# Shaping a nanobody against a DUF2500 family protein

A methionine at the start of a strand, just beyond an acidic loop, marked the modelled binding site on this DUF2500 family protein from Bacillota. Its flexible, nonpolar side chain belonged to a surface otherwise rich in glutamates.

Target sequence: MKKEEAIIRVEATLVNKQTANYNAVEGLEDPMEMYELDFEANGKIVSFEVSIFEYQVVEVGMKGLLVYKGVDLISFGNWIKDFKMK

Starting nanobody: QVQLQESGGGLVQPGGSLRLSCAASGFDFRFYRFSWVRQAPGEGREWVSYIGRSSLYPYYARSVKGRFTIARDNVKNTLYLLMDSLKSDDTAVYYCARPGLKLSQPFEYDHWGQGTQVTVSS

Backbone model:
């Protein structure tokens, strides 16, 4: 079980986004769809793997409050909300 | 230096469970994606499972989906494979493998562990 990491809240700018998609790979049951967002905050780059839902609602250049815990994105501005509860 | 070291293998009966661990050192574990890959005697390597940088994006080979769970602990720099409902077909050496950082090349591994033996027999 992963122990709690500190929740970080920082103003950030989305500076890059990218995607990759793998279909028909031997042994892979479902298509592998990967989405990544890169933010700049306080002179550092912080990156997150996200779902298509987060990926689709943001564009490079957007600025807002970034909230995250370790490598897990929680929210960004008014575009990505904490509604992916599992 | 980059090191990956598997442990937790052993002999189990069909239907049994094992937890494999892969301890990582010499690099920033948080930034890497990982796979488990297995090799039965006399056979090629077979991809088993993959986990992204976040624990939210695992993928599984059809042969193990529903029975195996990949997990990671970024505080302990450790990758896990929880194996349930084991079958004789699961007998193999299990390796953890690290892809390079390119998102577009998730199965091009630049480092491998030494492997841990899993044997499923009655």
């Amino acid at each position: 079980m992963k122990k709690e990491e500190a929740i970080i809240r920082v103003e950030a700018t989305l500076v890059n986004k990218q995607t990759a998609n793998y279909n028909a790979v031997e042994g892979l049951e479902d298509p592998m769809e990967m989405y990544e967002l890169d933010f700049e905050a306080n002179g550092k780059i912080v990156s997150f793997e996200v779902s298509i839902f987060e990926y689709q609602v943001v564009e490079v250049g957007m600025k807002g409050l970034l909230v995250y815990k370790g490598v897990d994105l929680i929210s960004f501005g008014n575009w990505i909300k904490d509604f992916k509860m599992k | 230096q980059v090191q990956l070291q598997e442990s937790g293998g052993g002999l189990v009966q069909p239907g049994g469970s094992l937890r494999l661990s892969c301890a990582a050192s010499g690099f920033d574990f948080r930034f890497y994606r990982f796979s488990w890959v297995r090799q039965a005697p006399g056979e090629g390597r077979e991809w088993v499972s993959y986990i992204g940088r976040s624990s939210l994006y695992p993928y599984y080979a059809r042969s193990v989906k529903g029975r195996f769970t990949i997990a990671r602990d970024n505080v302990k720099n450790t990758l896990y494979l929880l194996m349930d409902s084991l079958k004789s077909d699961d007998t193999a050496v299990y390796y953890c493998a690290r892809p390079g950082l390119k998102l577009s090349q998730p199965f091009e591994y630049d480092h491998w562990g030494q492997g841990t033996q899993v044997t499923v027999s009655s």

All structures and binding effects described here were predicted by computation, and none is a laboratory observation. Residues are numbered sequentially along each chain, without an antibody numbering scheme.

## CDR2 and its neighbouring loops

The first design put lysine in place of Arg53 in the binder's CDR2, and expected affinity was essentially unchanged. The swap preserved a long, positively charged side chain. Neither this design nor the starting nanobody could be placed reliably on the target, and the start remained the running best.

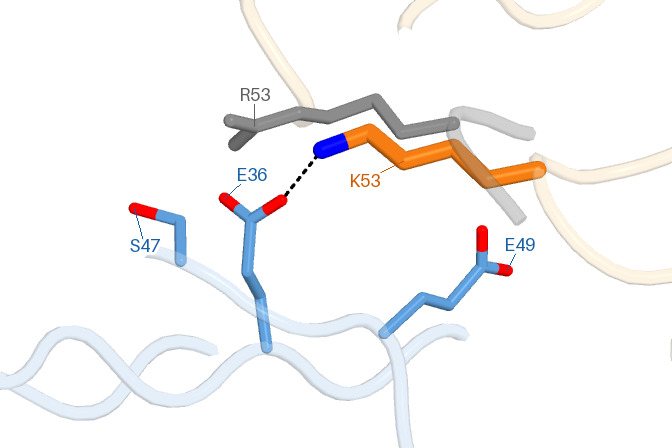
Lysine (orange) in place of binder Arg53 (gray), with target Glu36, Ser47 and Glu49 in blue. Only one of the repeated predictions is pictured each time, with dashes for its possible hydrogen bonds; the text counts only contacts that most of the models share.

Asparagine in place of Arg33 in CDR1, with isoleucine in place of Gln105 in CDR3, was expected to reduce affinity. One loop lost a positive charge and the other became more hydrophobic, but there were no dependable contacts to explain the result.

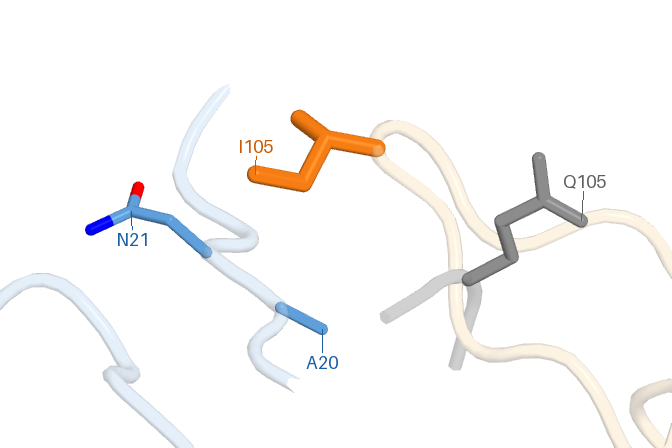
Isoleucine in place of binder Gln105 near target Ala20 and Asn21, with the old binder superimposed on the new pose.

The next design had arginine in place of Gly52 and asparagine in place of Arg53, and predicted affinity fell. These swaps shifted a positive charge along CDR2 and removed a flexible glycine. With the binding orientation unresolved, the cause remained open.

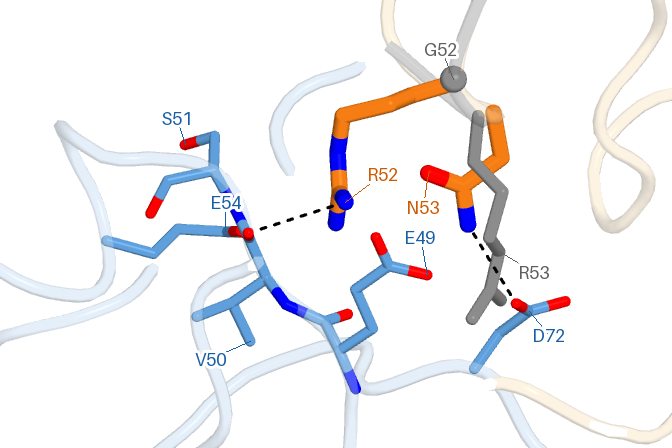
The swaps at binder positions 52 and 53 near target Glu49, Glu54 and Asp72, with the old binder laid onto the new pose.

Tyrosine in place of Arg33 and serine in place of Pro106 were together expected to reduce affinity. Losing proline may have loosened CDR3, and CDR1 again lost a charge, but no reliable pose supported either explanation.

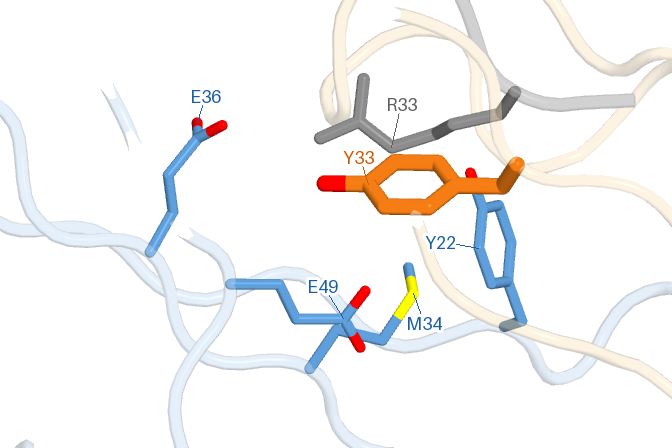
Tyrosine in place of binder Arg33, with target Tyr22, Met34, Glu36 and Glu49.

With phenylalanine in place of Arg33 and tyrosine in place of Phe107 in CDR3, the prediction was for reduced affinity. Docking remained uncertain. Each removal of Arg33 had now fared poorly, suggesting that its charge suited this acidic target, although a second swap always accompanied it.

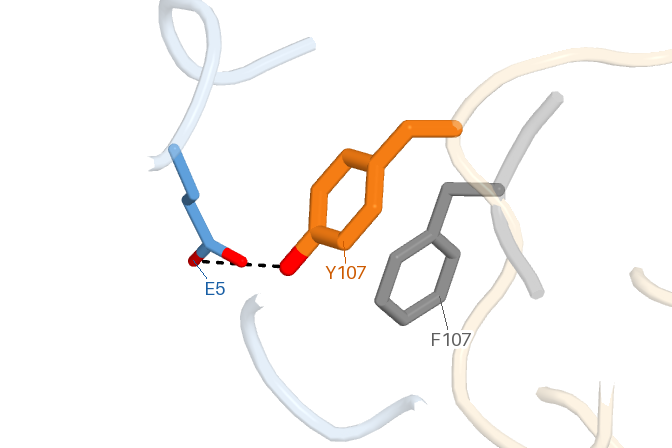
Tyrosine in place of binder Phe107 near target Glu5, with the old binder superimposed on the new pose.

## CDR3 and the target's strands

Another design combined tyrosine in place of Arg53, asparagine in place of Leu103 and methionine in place of Pro106. It was expected to reduce affinity relative to the start. Charge, hydrophobicity and backbone freedom all changed, and no settled interface helped to separate them.

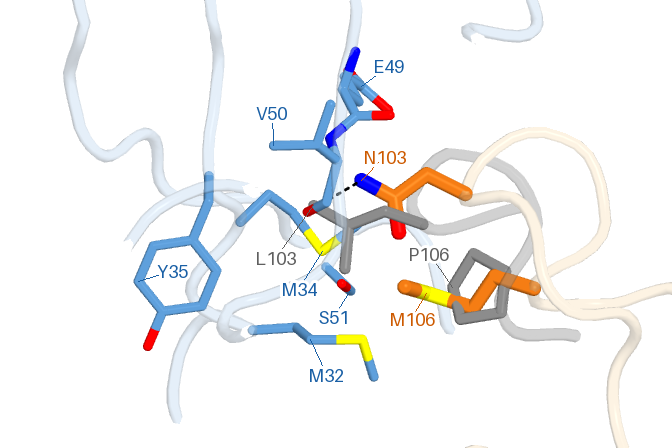
The swaps at binder positions 103 and 106 near target Met32, Met34 and Glu49, with the old binder laid onto the new pose.

Phenylalanine in place of Leu103, alone, was expected to enhance affinity. The nanobody now adopted a well-defined pose, with this CDR3 ring resting against target Gln18, Thr19 and Ala20 on one strand and Met34, Tyr35 and Glu36 on another. A broad, flat ring plausibly spanned those strands better than branched leucine. This design became the running best.

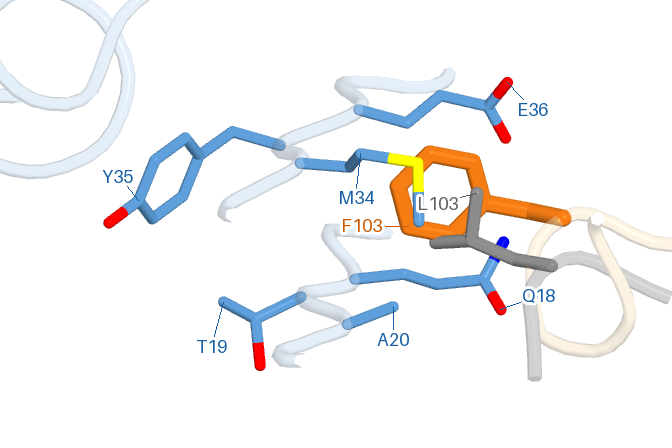
Phenylalanine in place of binder Leu103, with target Gln18 to Ala20 and Met34 to Glu36.

Leucine in place of Arg30 in CDR1, paired with asparagine in place of Phe103, sharply reduced predicted affinity. Arg30 had formed a salt bridge with target Glu5, which leucine could not make, and small, polar asparagine was a poor substitute for the ring across the strands. The pose became uncertain, and either loss could have contributed.

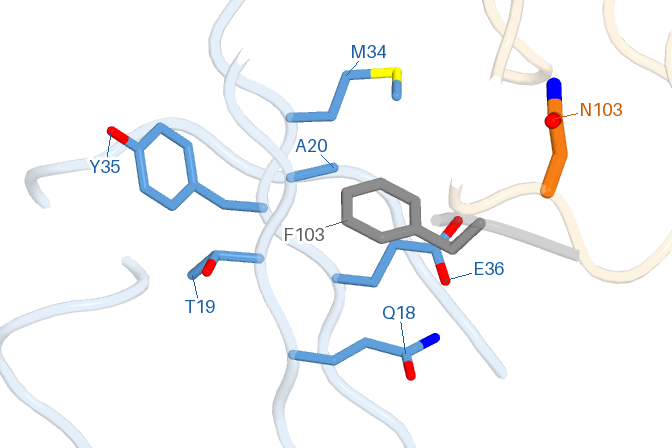
Asparagine in place of binder Phe103, with target Gln18 to Ala20 and Met34 to Glu36.

## Charged and aromatic contacts across the loops

On its own, asparagine in place of Arg53 was expected to reduce affinity. The arginine had made a salt bridge with target Glu36, while its backbone hydrogen-bonded to target Glu49. No reliable pose survived the swap. Because asparagine retained the same backbone groups, lost charge and reach were the likelier cause, consistent with the earlier tolerance of lysine.

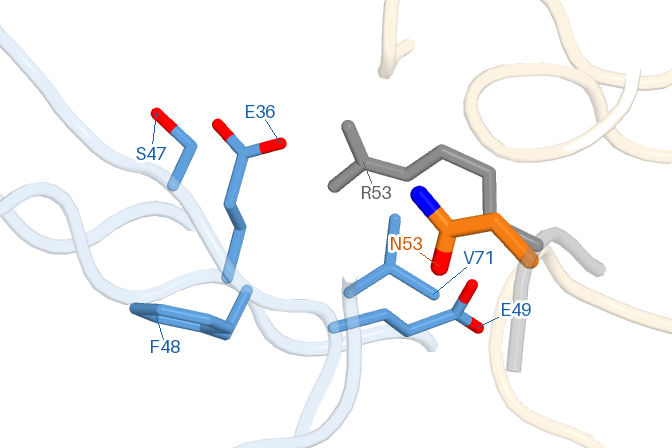
Asparagine in place of binder Arg53, with target Glu36, Ser47, Phe48, Glu49 and Val71.

Histidine in place of Arg30 and aspartate in place of Phe103 brought a large drop in expected affinity, and the binder lost its defined placement. Mostly neutral histidine was unlikely to preserve the salt bridge to target Glu5. Aspartate, meanwhile, put a negative charge where the ring had touched target Glu36, possibly adding repulsion to lost packing.

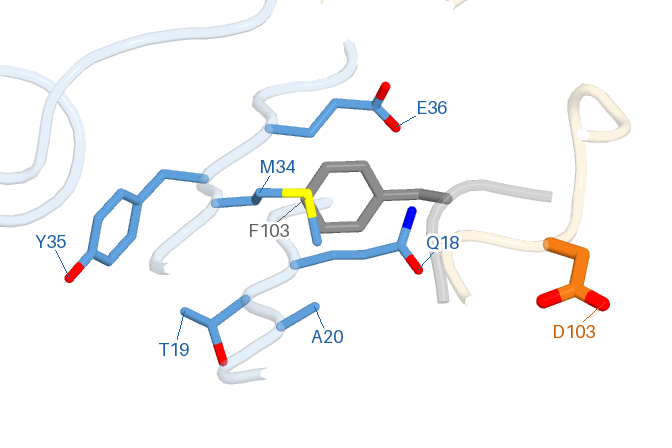
Aspartate in place of binder Phe103 near target Ala20, Met34 and Glu36, with the variant laid onto the earlier pose.

A design with aspartate in place of Leu56, tryptophan in place of Tyr59 and tyrosine in place of Phe107 was expected to reduce affinity greatly. In CDR2, Leu56 had only grazed target Lys86, whereas Tyr59 had lain against target Met32 and hydrogen-bonded to the backbone of target Glu33. Binder Phe107 had contacted target Tyr22, Val25 and Met32. Enlarging both rings around one methionine may have spoiled their fit, but the new complex was too uncertain to confirm this.

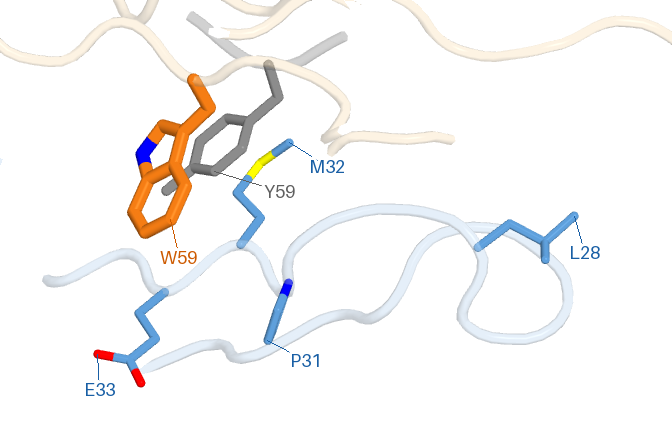
Tryptophan in place of binder Tyr59, with target Leu28, Pro31, Met32 and Glu33.

Valine in place of Ser54, glutamine in place of Tyr57 and isoleucine in place of Phe107 reduced predicted affinity and left the pose unresolved. In CDR2, Ser54 had just brushed target Glu49, Val71 and Asp72, and Tyr57 had lacked a consistent partner. Losing the Phe107 ring from target Tyr22, Val25 and Met32 was therefore a plausible cause, though it was not isolated.

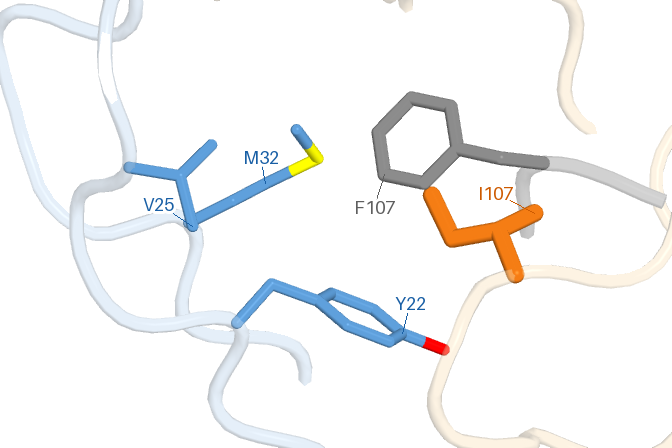
Isoleucine in place of binder Phe107, with target Tyr22, Val25 and Met32.

When histidine in place of Arg30 accompanied serine in place of Phe103, affinity was expected to fall steeply. The side chains that had paired with target Glu5 and covered the strands were both gone, as was any dependable pose. Serine is neutral, so such a loss evidently did not require a negative charge at position 103.

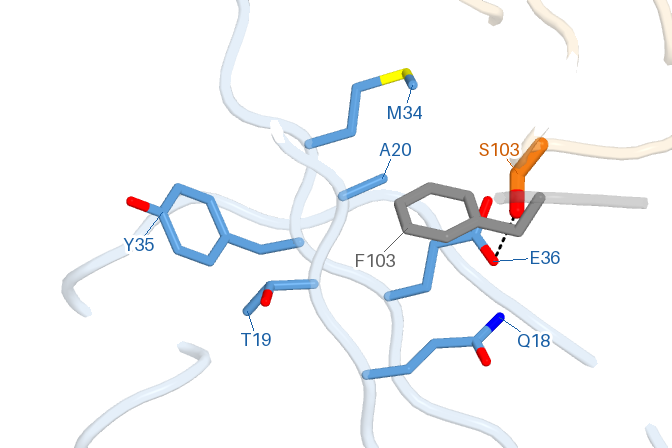
Serine in place of binder Phe103, with target Gln18 to Ala20 and Met34 to Glu36.

## The CDR1 edge

Glutamine in place of Arg30, tyrosine in place of Phe31 and glutamate in place of Gln105 were jointly expected to enhance affinity. Gln30 replaced the salt bridge to target Glu5 with a hydrogen bond and also leaned against target Val71. Tyr31 kept its predecessor's contact with that valine, while position 105 had no steady partner before or after. No single swap could be credited, and all three entered the running best. Arg30 was thus replaceable, which pointed toward the loss of Phe103 in the earlier paired swaps.

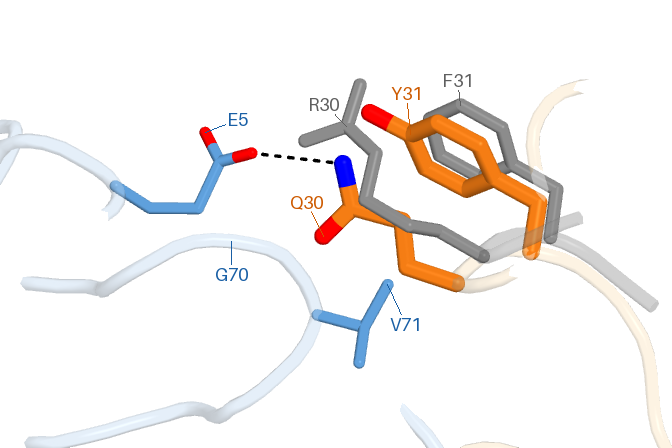
Glutamine in place of binder Arg30 and tyrosine in place of Phe31, with target Glu5, Gly70 and Val71.

## Along CDR2

Asparagine in place of Tyr50 reduced expected affinity. Both side chains touched target Met32, but the small amide probably offered it less nonpolar surface than the ring had. Binder Arg33 gained salt bridges with target Glu36 and Glu49, apparently without making up the difference, and Tyr50 was retained.

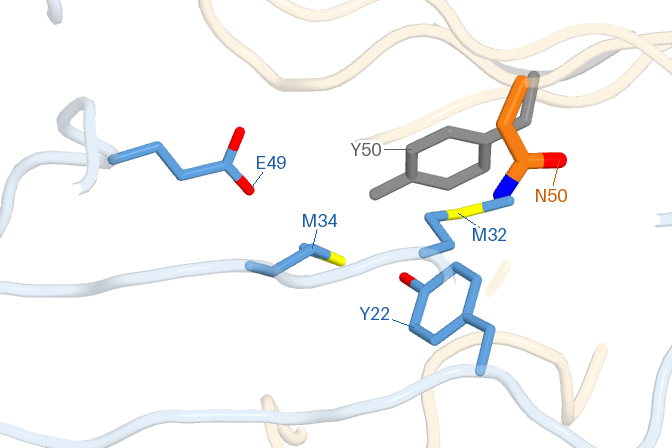
Asparagine in place of binder Tyr50, with target Tyr22, Met32, Met34 and Glu49.

Threonine in place of Ser54, together with isoleucine in place of Pro58, was expected to enhance affinity greatly. Local contacts explained little: Thr54 added a glancing touch on target Val71 to those on Glu49 and Asp72, and position 58 still had no consistent partner. Elsewhere, binder Arg33 gained salt bridges with target Glu36 and Glu49, binder Arg53 settled against target Val71, and binder Tyr57 gave up packing it had acquired against target Val50 and Ser51. The swaps may have reshaped CDR2 and reseated its neighbours. Both were kept.

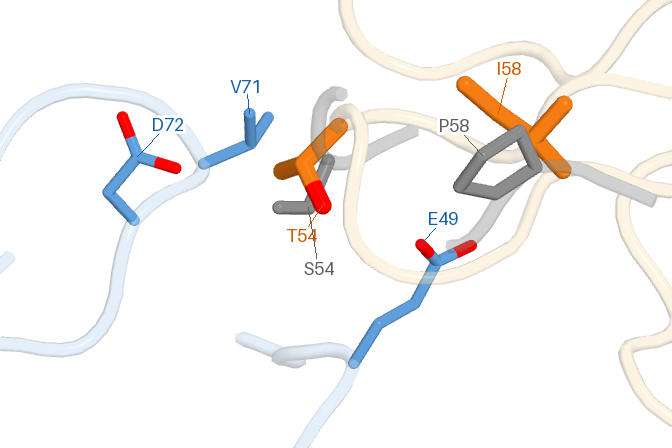
Threonine in place of binder Ser54 and isoleucine in place of Pro58, with target Glu49, Val71 and Asp72.

## The whole interface

That last design was the best overall, with a confidently modelled interface and far higher predicted affinity than the start. It carried Gln30, Tyr31, Thr54, Ile58, Phe103 and Glu105.

Final nanobody: QVQLQESGGGLVQPGGSLRLSCAASGFDFQYYRFSWVRQAPGEGREWVSYIGRTSLYIYYARSVKGRFTIARDNVKNTLYLLMDSLKSDDTAVYYCARPGLKFSEPFEYDHWGQGTQVTVSS

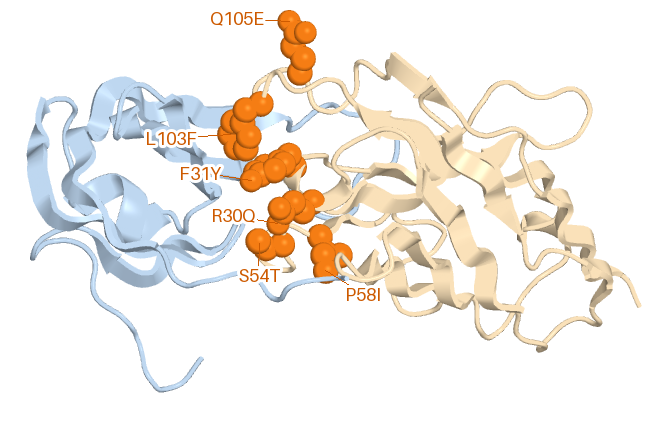
The final complex, with the target pale blue, the binder pale orange and side chains that differ from the start as orange spheres.

The predictions favored aromatic cover for the target's strands. Binder Phe103 lay across target Ala20, Met34 and their neighbours, while binder Tyr50, Tyr59, Pro106 and Phe107 gathered around target Met32. They also favored long, positive side chains at binder positions 33 and 53, facing target Glu36 and Glu49. Framework Arg62 and Lys65 paired with target Glu29 and Asp30, respectively, although neither was varied. Neutral glutamine sufficed at binder position 30, and threonine at 54 with isoleucine at 58 was favored as a pair.

The clearest swaps to avoid were asparagine in place of Tyr50 or Arg53, each of which reduced predicted affinity alone. Combined swaps also argued, less directly, against small polar or acidic residues at binder position 103, against removing Arg33, and against altering the binder's rings around target Met32.